Interviewer: A methionine at the very tip of the target chain, just ahead of a helix, marks this site. The target is an HTH-type FeoC domain-containing transcriptional regulator from Paracoccaceae, and the binder is an antibody Fv.

Target: MLMDIRAYVQDRGRASLSDIALHFRRDPEALRGMLAHWVAKGTLRHQIAAPSCAKSTGCGGCSCDASGFETYEFIAPAAEFGS

Starting binder: VH: QVQLQESGAGLVKPSETLSLTCGVAGGSISGYLWSWIRQPPGKGLEWIGEIYVSVSPDYNPSLKSRVTISVDTSKSQFSLKLSSVTAADTAVYYCARDGPNSPLGPTEEYWGQGTLVTVSS VL: DIQMTQSPSILSASVGDRVTITCRASQSIHKYLAWYQQKPGKAPTLVIYDASTLQSGVPSRFSGTESGTEFTLTISSLQPDDFATYYCQQHYRYPITFGQGTKLEIK

In silico complex, binder last:
Amino acid sequence: MLMDIRAYVQDRGRASLSDIALHFRRDPEALRGMLAHWVAKGTLRHQIAAPSCAKSTGCGGCSCDASGFETYEFIAPAAEFGS
Amino acid sequence: QVQLQESGAGLVKPSETLSLTCGVAGGSISGYLWSWIRQPPGKGLEWIGEIYVSVSPDYNPSLKSRVTISVDTSKSQFSLKLSSVTAADTAVYYCARDGPNSPLGPTEEYWGQGTLVTVSS
Amino acid sequence: DIQMTQSPSILSASVGDRVTITCRASQSIHKYLAWYQQKPGKAPTLVIYDASTLQSGVPSRFSGTESGTEFTLTISSLQPDDFATYYCQQHYRYPITFGQGTKLEIK
């Protein structure tokens, strides 16, 4: 699982936690531990998108993207950040 | 400094279960990848499988039906069970901690000294 | 599965020689290749990781290079301590696979 997750994110350049969870048919919380391993090694970068709301949504102004979206980005070797 | 030591029976009868334990001293077992590798006498290295704490282990497909790897964090140990053994399972068995794992410095990989397990009547 | 084809199987050389060992992956493994040295009766020891990075404590006469799916280990001036068996290992995808090994022998 650990190597396959790295390969999956590398092949795509970037993947959301939900995309990874659906692809591997695994609980997102179990995946966080494995993804954190690669973040600690400097292979992946973990990002959480800030919530955003569209002004045109009457109710959704406060609930649009409120949970935030987690993504993992592969860090290319030439752009490696000392990890 | 991390030290790994394999232990278990060095002689196993055919059709029985090979069982080994790797004791981990001088470091945390959580947050690292732990592996079993074997080497038949005079032959090359074969990866058996590996485990990351709280994650299902990954196994070599050639052995998957017969192998179980587990971890006991309270004892700082991880283990290997290989069922239904034959003479082909005679090998030196190594436990290891995965290499590159620290953003703070050079990657450190650790291997146990290895233990010979002979499958014989 | 990703096959690692290592060559030569046996390499005879003299102290001071420059030797090269080659490992070819059956598909792209990017930089996820390691080189191990093993002496008789001992566990393997890591020499090169990430295809070309020397492990701490490894002499600078060892070097690794990559070109596509072909990887090389080079010893620029062979020393007596370097006679051993060498393995490449890929860790891009499961299962983790090793090359068959190269026994480096004294001529």

Designer: Every structure and binding effect here comes from computation, not measurement. Numbering is sequential along each chain. Binder residues are marked heavy or light; the others are the target's.

Interviewer: Light Lys31 rests on Pro77, light Tyr92 touches Arg6, Ala7 and Asp11, and light Arg93 forms a salt bridge with Asp11. What do light K31G, Y92K and R93L do to the interaction?

Designer: They are predicted to loosen it, and no reliable pose emerges. Removing both partners of Asp11 may be the cost.

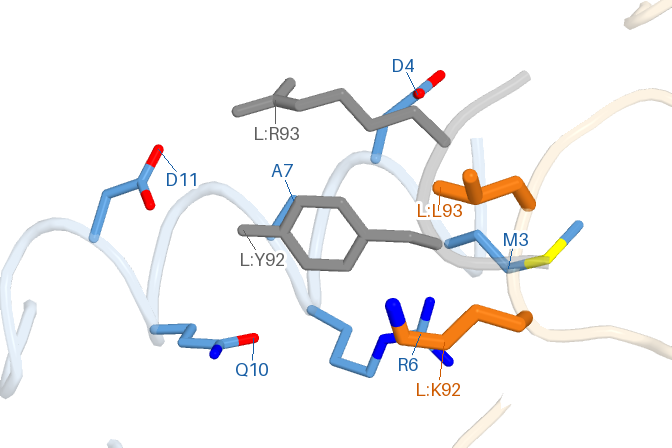
Light Y92K and R93L near Arg6, Ala7 and Asp11, with old side chains gray, new ones orange and target residues blue. The close-ups each come from a single predicted structure, whose polar contacts are dashed; the discussion ignores those that don't recur across predictions.

Interviewer: Heavy Pro100 grazes Lys41, and light His30 hydrogen-bonds to Gln10. Will heavy P100G with light H30Y bind worse?

Designer: Yes, worse, by prediction. There is no dependable pose to explain why.

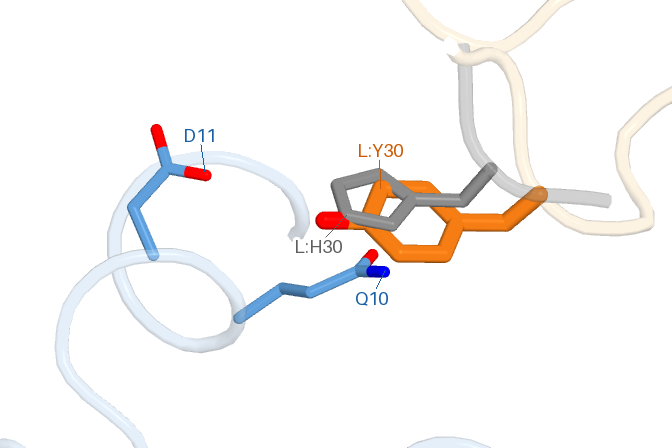
Light H30Y beside Gln10 and Asp11.

Interviewer: Heavy Leu104 has no steady contact, and the light His91 backbone bonds to Arg6. How does heavy L104Y with light H91L stack up against the parent sequence, the best so far?

Designer: Ahead on predicted binding, so it becomes the parent sequence. The pose shifts, and heavy Tyr104 lies against Ala76 and Ala79 while bonding to the backbone of Pro77 and Ala79. Light Leu91 keeps the Arg6 bond, and heavy Asp98 gains a salt bridge to Lys41. Tyrosine's reach and hydroxyl plausibly help, though either mutation could be responsible.

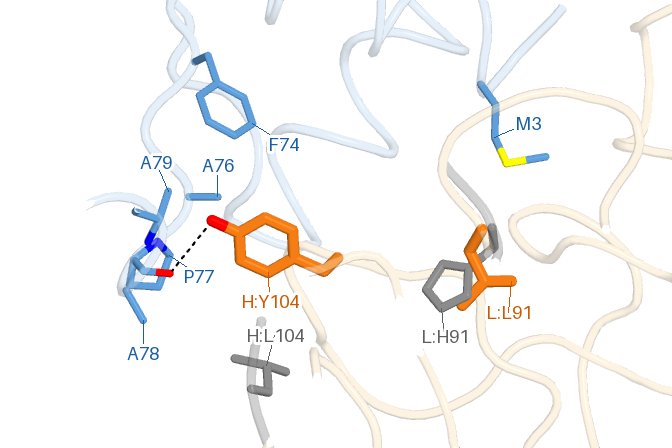
Heavy L104Y and light H91L with Met3, Ala76, Pro77 and Ala79, the old binder overlaid on the new pose.

Interviewer: Heavy Leu33 sits against Leu2, heavy Ser102 brushes Lys41 and Thr43, and light Tyr94 covers Met1, Met3 and Asp4. What would you expect from heavy L33K and S102I with light Y94M?

Designer: Probably much weaker binding. No trustworthy pose results, but a charge beside hydrophobic Leu2 is one suspect.

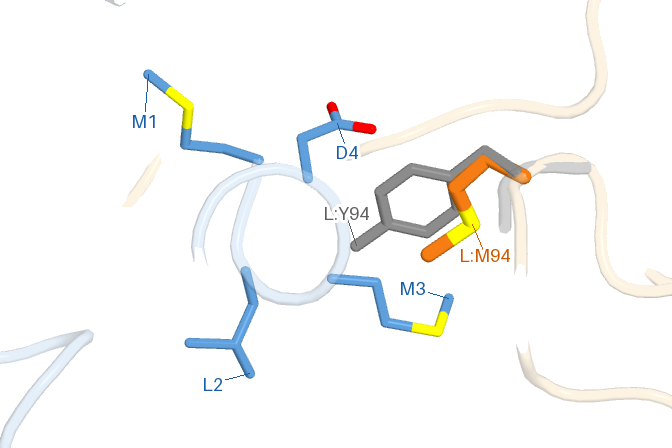
Light Y94M near Met1 through Asp4, the variant overlaid on the earlier pose.

Interviewer: Light Lys31 now touches Ala78, and light Tyr94 still covers Met1, Met3 and Asp4. Tell me whether light K31S and Y94D affect binding.

Designer: They seem to: modelled binding improves, and both carry forward. Light Ser31 has no stable contact, while light Asp94 keeps the packing and hydrogen-bonds to the backbone from Met1 through Asp4. A helix's first turn exposes amide groups that suit a carboxylate, which likely outweighs the like charge of nearby Asp4. Neither mutation is tested alone, however.

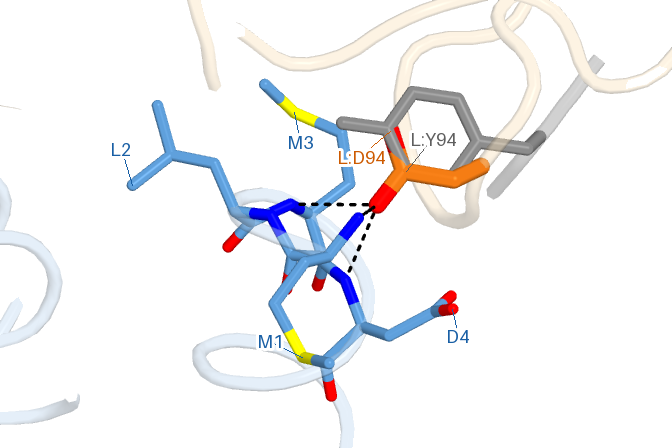
Light Y94D beside Met1, Leu2, Met3 and Asp4.

Interviewer: Heavy Glu108 makes no lasting contact, and light His30 skims Gln10 and Asp11. Evaluate the effect of heavy E108L and light H30Y on affinity.

Designer: No discernible effect is predicted, so the parent sequence stays. Light Tyr30 leans on Gln10 and light Tyr92 on Arg6, apparently adding little.

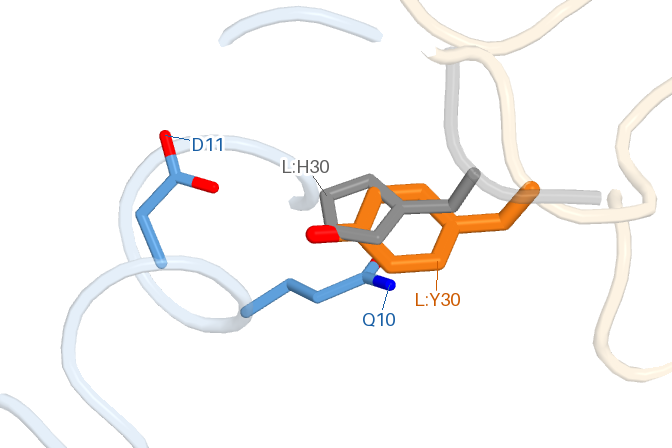
Light H30Y with Gln10 and Asp11.

Interviewer: Heavy Pro100 grazes Lys41, and heavy Pro106 nestles against Met3 and Trp38. Say what heavy P100G and P106D do to the interaction.

Designer: They loosen it in the model. Heavy Gly100 still grazes Lys41, heavy Asp106 holds nothing, and the bridge from heavy Asp98 to Lys41 disappears. Losing both prolines may leave the loop too flexible.

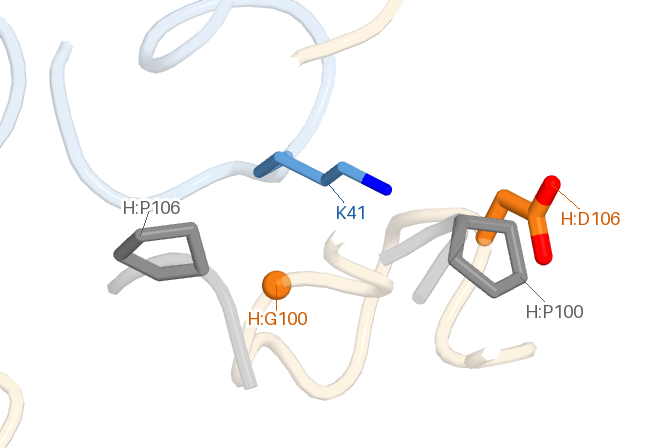
Heavy P106D and P100G with Lys41, the old binder overlaid on the new pose.

Interviewer: With heavy Pro106 against Met3 and Trp38, and light His30 skimming Gln10 and Asp11, is heavy P106D plus light H30Y going to bind worse?

Designer: Yes, it is predicted to. In a shifted pose, heavy Asp106 pairs with Lys41, and light Tyr30 touches Gln10 and bonds to Asp11. But heavy Asp98 loses Lys41 and light Asp94 loses its packing against Met1, so the new contacts may come at the expense of better ones.

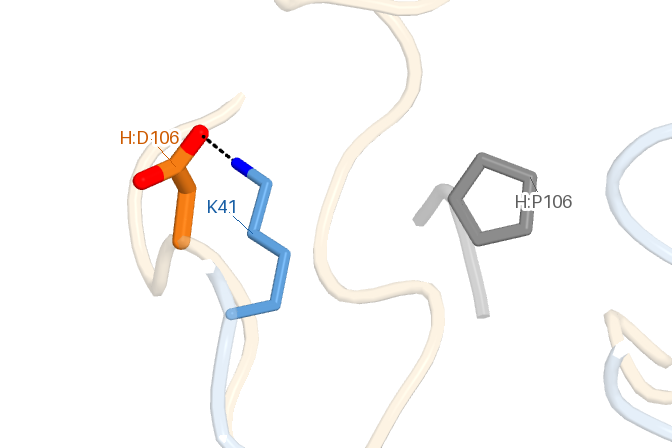
Heavy P106D with Lys41, the old binder overlaid on the new pose.

Interviewer: The heavy Pro103 backbone bonds to Thr43, heavy Tyr104 touches Pro77, and light Tyr32 lies along Arg6 and bonds to Gln10. How does the variant with heavy P103Y and Y104M and light Y32I compare?

Designer: Far behind the parent sequence in computed binding, without a credible pose. Losing both tyrosines' rings and hydroxyls could explain it.

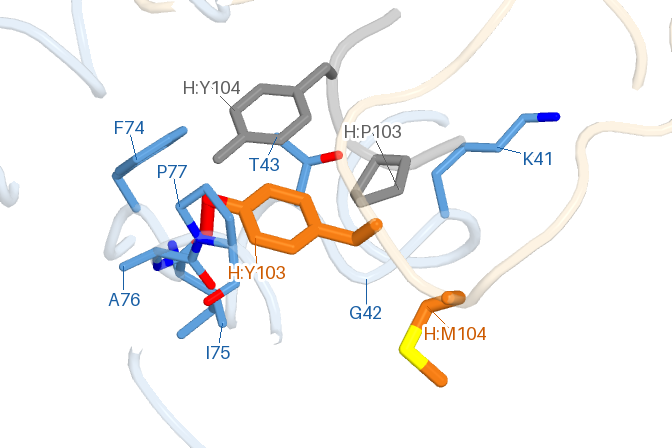
Heavy P103Y and Y104M near Thr43 and Pro77.

Interviewer: Heavy Tyr52 meets His37, heavy Gly105 brushes Arg6 and Trp38, and light Asp94 holds the helix start. What should heavy Y52F and G105K with light D94Y do to binding?

Designer: I expect them to weaken it. Heavy Phe52 touches Gly33, Met34 and His37, while heavy Lys105 finds no partner. Light Tyr94 bonds to the backbone from Met1 through Met3 but not to Asp4, perhaps capping the helix less well.

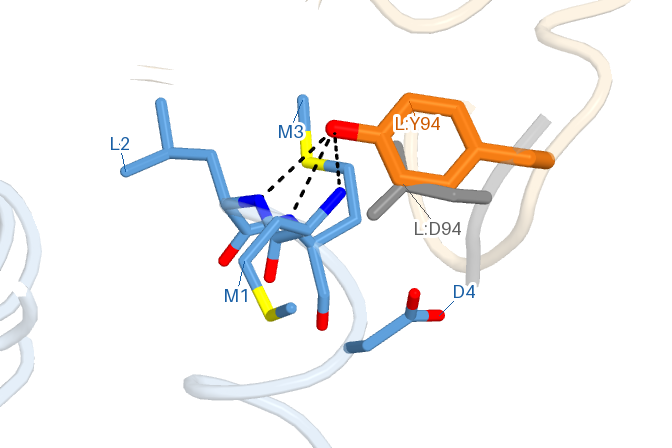
Light D94Y beside Met1 through Asp4.

Interviewer: Heavy Tyr52 meets His37, heavy Pro106 touches Met3 and Trp38, and light Ile96 touches Met3. Do heavy Y52L and P106D with light I96T affect binding?

Designer: Apparently: predicted binding improves, making this the parent sequence. Heavy Leu52 reaches Leu2 as well as His37, light Thr96 keeps Met3, and heavy Asp106 has no steady contact. The added hydrophobic packing is a plausible reason, but the mutations are not separated.

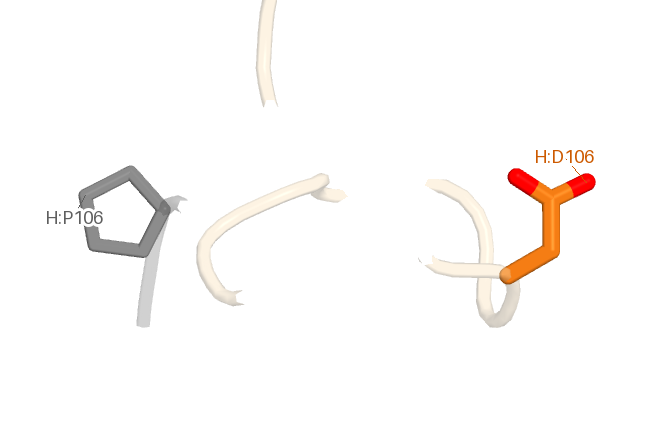
Heavy P106D, the old binder overlaid on the new pose, with no target residue close enough to draw.

Interviewer: Heavy Gly105 now lacks a stable contact, and light His30 just reaches Gln10. Evaluate heavy G105S with light H30Y.

Designer: Computed affinity decreases. Heavy Ser105 stays unengaged and light Tyr30 bonds to Asp11, so the contacts don't explain the loss.

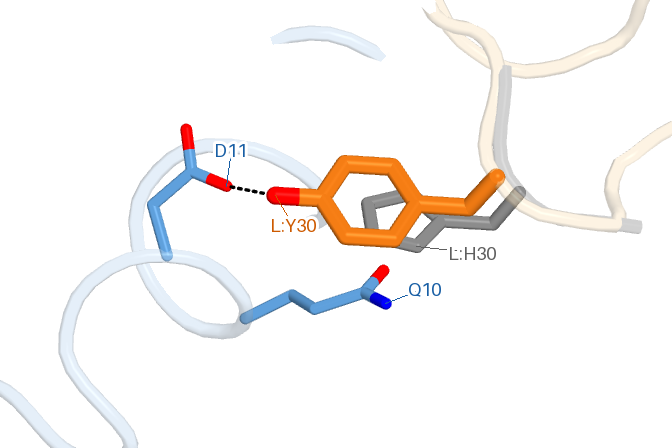
Light H30Y near Gln10 and Asp11.

Interviewer: Heavy Asn101 and heavy Pro103 brush Lys41, while light Asp94 bonds along the helix start. What do heavy N101L and P103E with light D94S do to the interaction?

Designer: They are expected to loosen it. Heavy Leu101 settles against Met3 and Trp38, heavy Glu103 holds nothing, and light Ser94 retains only its own backbone bond to Asp4. Short, neutral serine probably cannot replace the carboxylate.

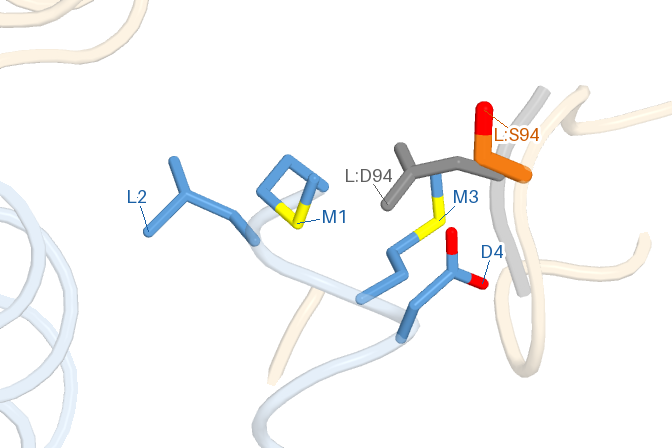
Light D94S beside Met1 through Asp4.

Interviewer: Light Asp94 holds that same backbone, and light Thr96 touches Met3. Will light D94Y with T96V bind worse?

Designer: Yes, far worse in the prediction. Light Tyr94 covers Met1, Met3 and Asp4 without hydrogen bonds, and light Val96 hardly reaches Met3. Packing seems a poor substitute for those bonds.

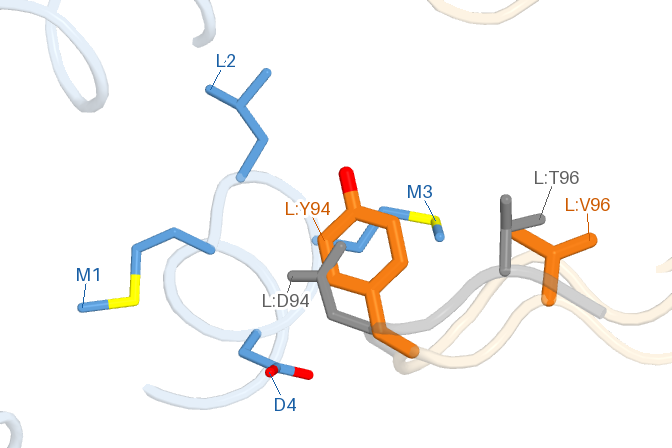
Light D94Y and T96V with Met1 through Asp4.

Interviewer: Light Arg93 pairs with Asp11, next to light Asp94 on the helix start. How does light R93E with D94Y stack up?

Designer: Far behind on modelled binding. The pose shifts, light Glu93 only skims Met3 and Arg6, and light Tyr94 bonds just to Met1 and Leu2. The broken salt bridge likely compounds a poorer cap.

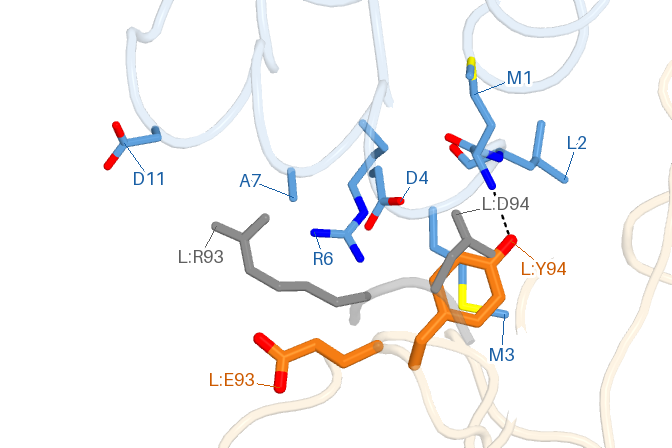
Light D94Y and R93E with Met1 through Asp4, Arg6 and Asp11.

Interviewer: From those same contacts with Asp11 and the helix start, what would you expect of light R93W with D94Y?

Designer: Probably a large loss of binding. No pose is convincing, but neither aromatic residue supplies the charge those contacts seem to need.

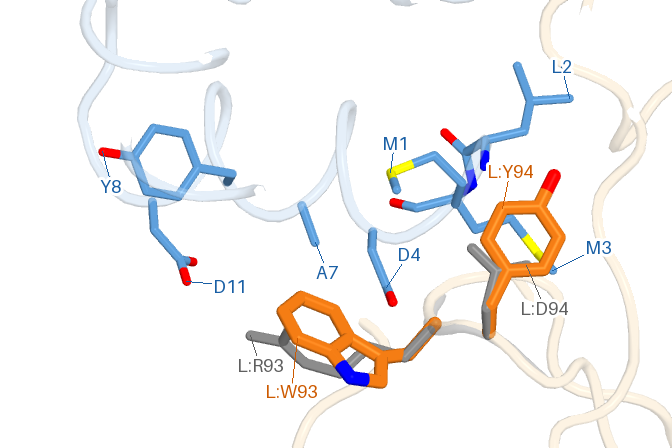
Light D94Y and R93W near Met1 through Asp4 and Asp11, the variant overlaid on the earlier pose.

Interviewer: The heavy Pro100 backbone now bonds to Lys41, while heavy Asp106 and light Ser31 lack steady partners. Tell me whether heavy P100I and D106F with light S31K affect binding.

Designer: They seem to: predicted binding weakens. Heavy Ile100 keeps the bond, heavy Phe106 stays unengaged, and light Lys31 touches Pro77. The contacts offer no clear cause.

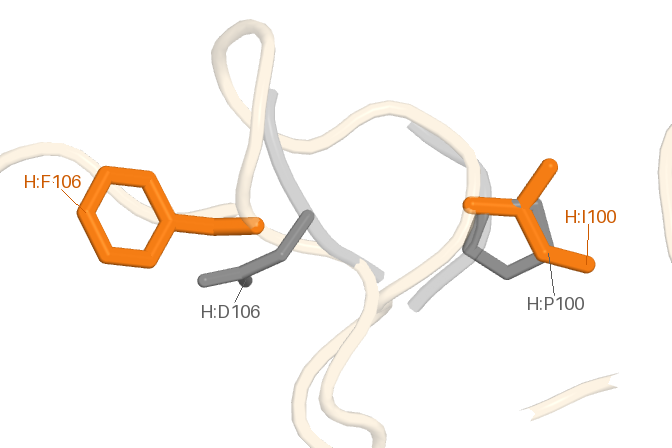
Heavy D106F and P100I, with no target residue close enough to draw.

Interviewer: Heavy Pro100 bonds to Lys41, which heavy Ser102 grazes. Evaluate heavy P100A with S102R.

Designer: Modelled affinity decreases. Heavy Ala100 loses the bond and heavy Arg102 presses against Lys41, although heavy Tyr104 gains Gly42 and Thr43. Charge repulsion and a looser loop may both contribute.

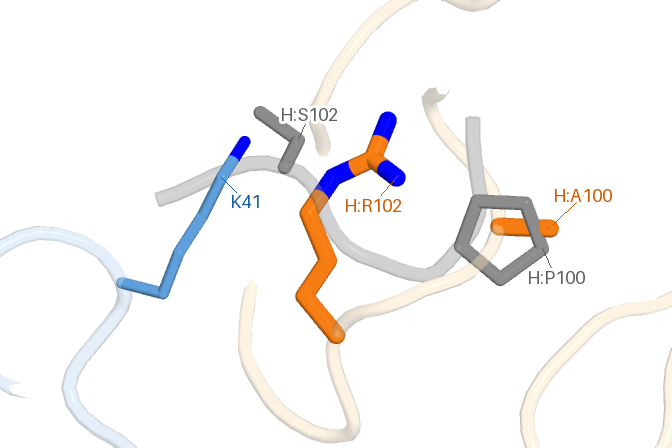
Heavy S102R and P100A with Lys41, the old binder overlaid on the new pose.

Interviewer: Which design comes out best overall?

Designer: The one carrying heavy Y52L, L104Y and P106D with light K31S, H91L, Y94D and I96T. It is predicted to bind far better than the start, with moderate confidence in its interface.

Its sequence: VH: QVQLQESGAGLVKPSETLSLTCGVAGGSISGYLWSWIRQPPGKGLEWIGEILVSVSPDYNPSLKSRVTISVDTSKSQFSLKLSSVTAADTAVYYCARDGPNSPYGDTEEYWGQGTLVTVSS VL: DIQMTQSPSILSASVGDRVTITCRASQSIHSYLAWYQQKPGKAPTLVIYDASTLQSGVPSRFSGTESGTEFTLTISSLQPDDFATYYCQQLYRDPTTFGQGTKLEIK

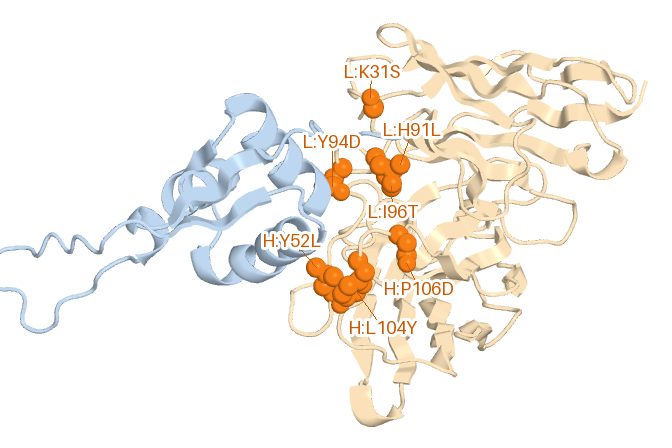
The final complex, with the target pale blue, the binder pale orange and side chains that differ from the start as orange spheres.

Interviewer: So what does this target want from a binder?

Designer: The predictions chiefly favor aspartate at light 94, facing the backbone from Met1 through Asp4. Every variant replacing it falls behind, though always alongside other mutations. Along that helix, they favor light Arg93 and light Tyr92 for Asp11, light Tyr32 for Arg6 and Gln10, and the light Leu91 backbone for Arg6.

They also favor compact hydrophobic side chains at heavy 33, 52 and 55 against Leu2, Gly33, Met34 and His37, with heavy Asp58 at Met1, light Thr96 at Met3 and heavy Pro100 by Lys41. Heavy Tyr104 arrives with a gain but has no steady contact in the final model, so its role is less certain.

They argue against positive charge beside Leu2 or Lys41, removing Asp11's partners, and trading the hydrogen bonds at the helix start for bulk.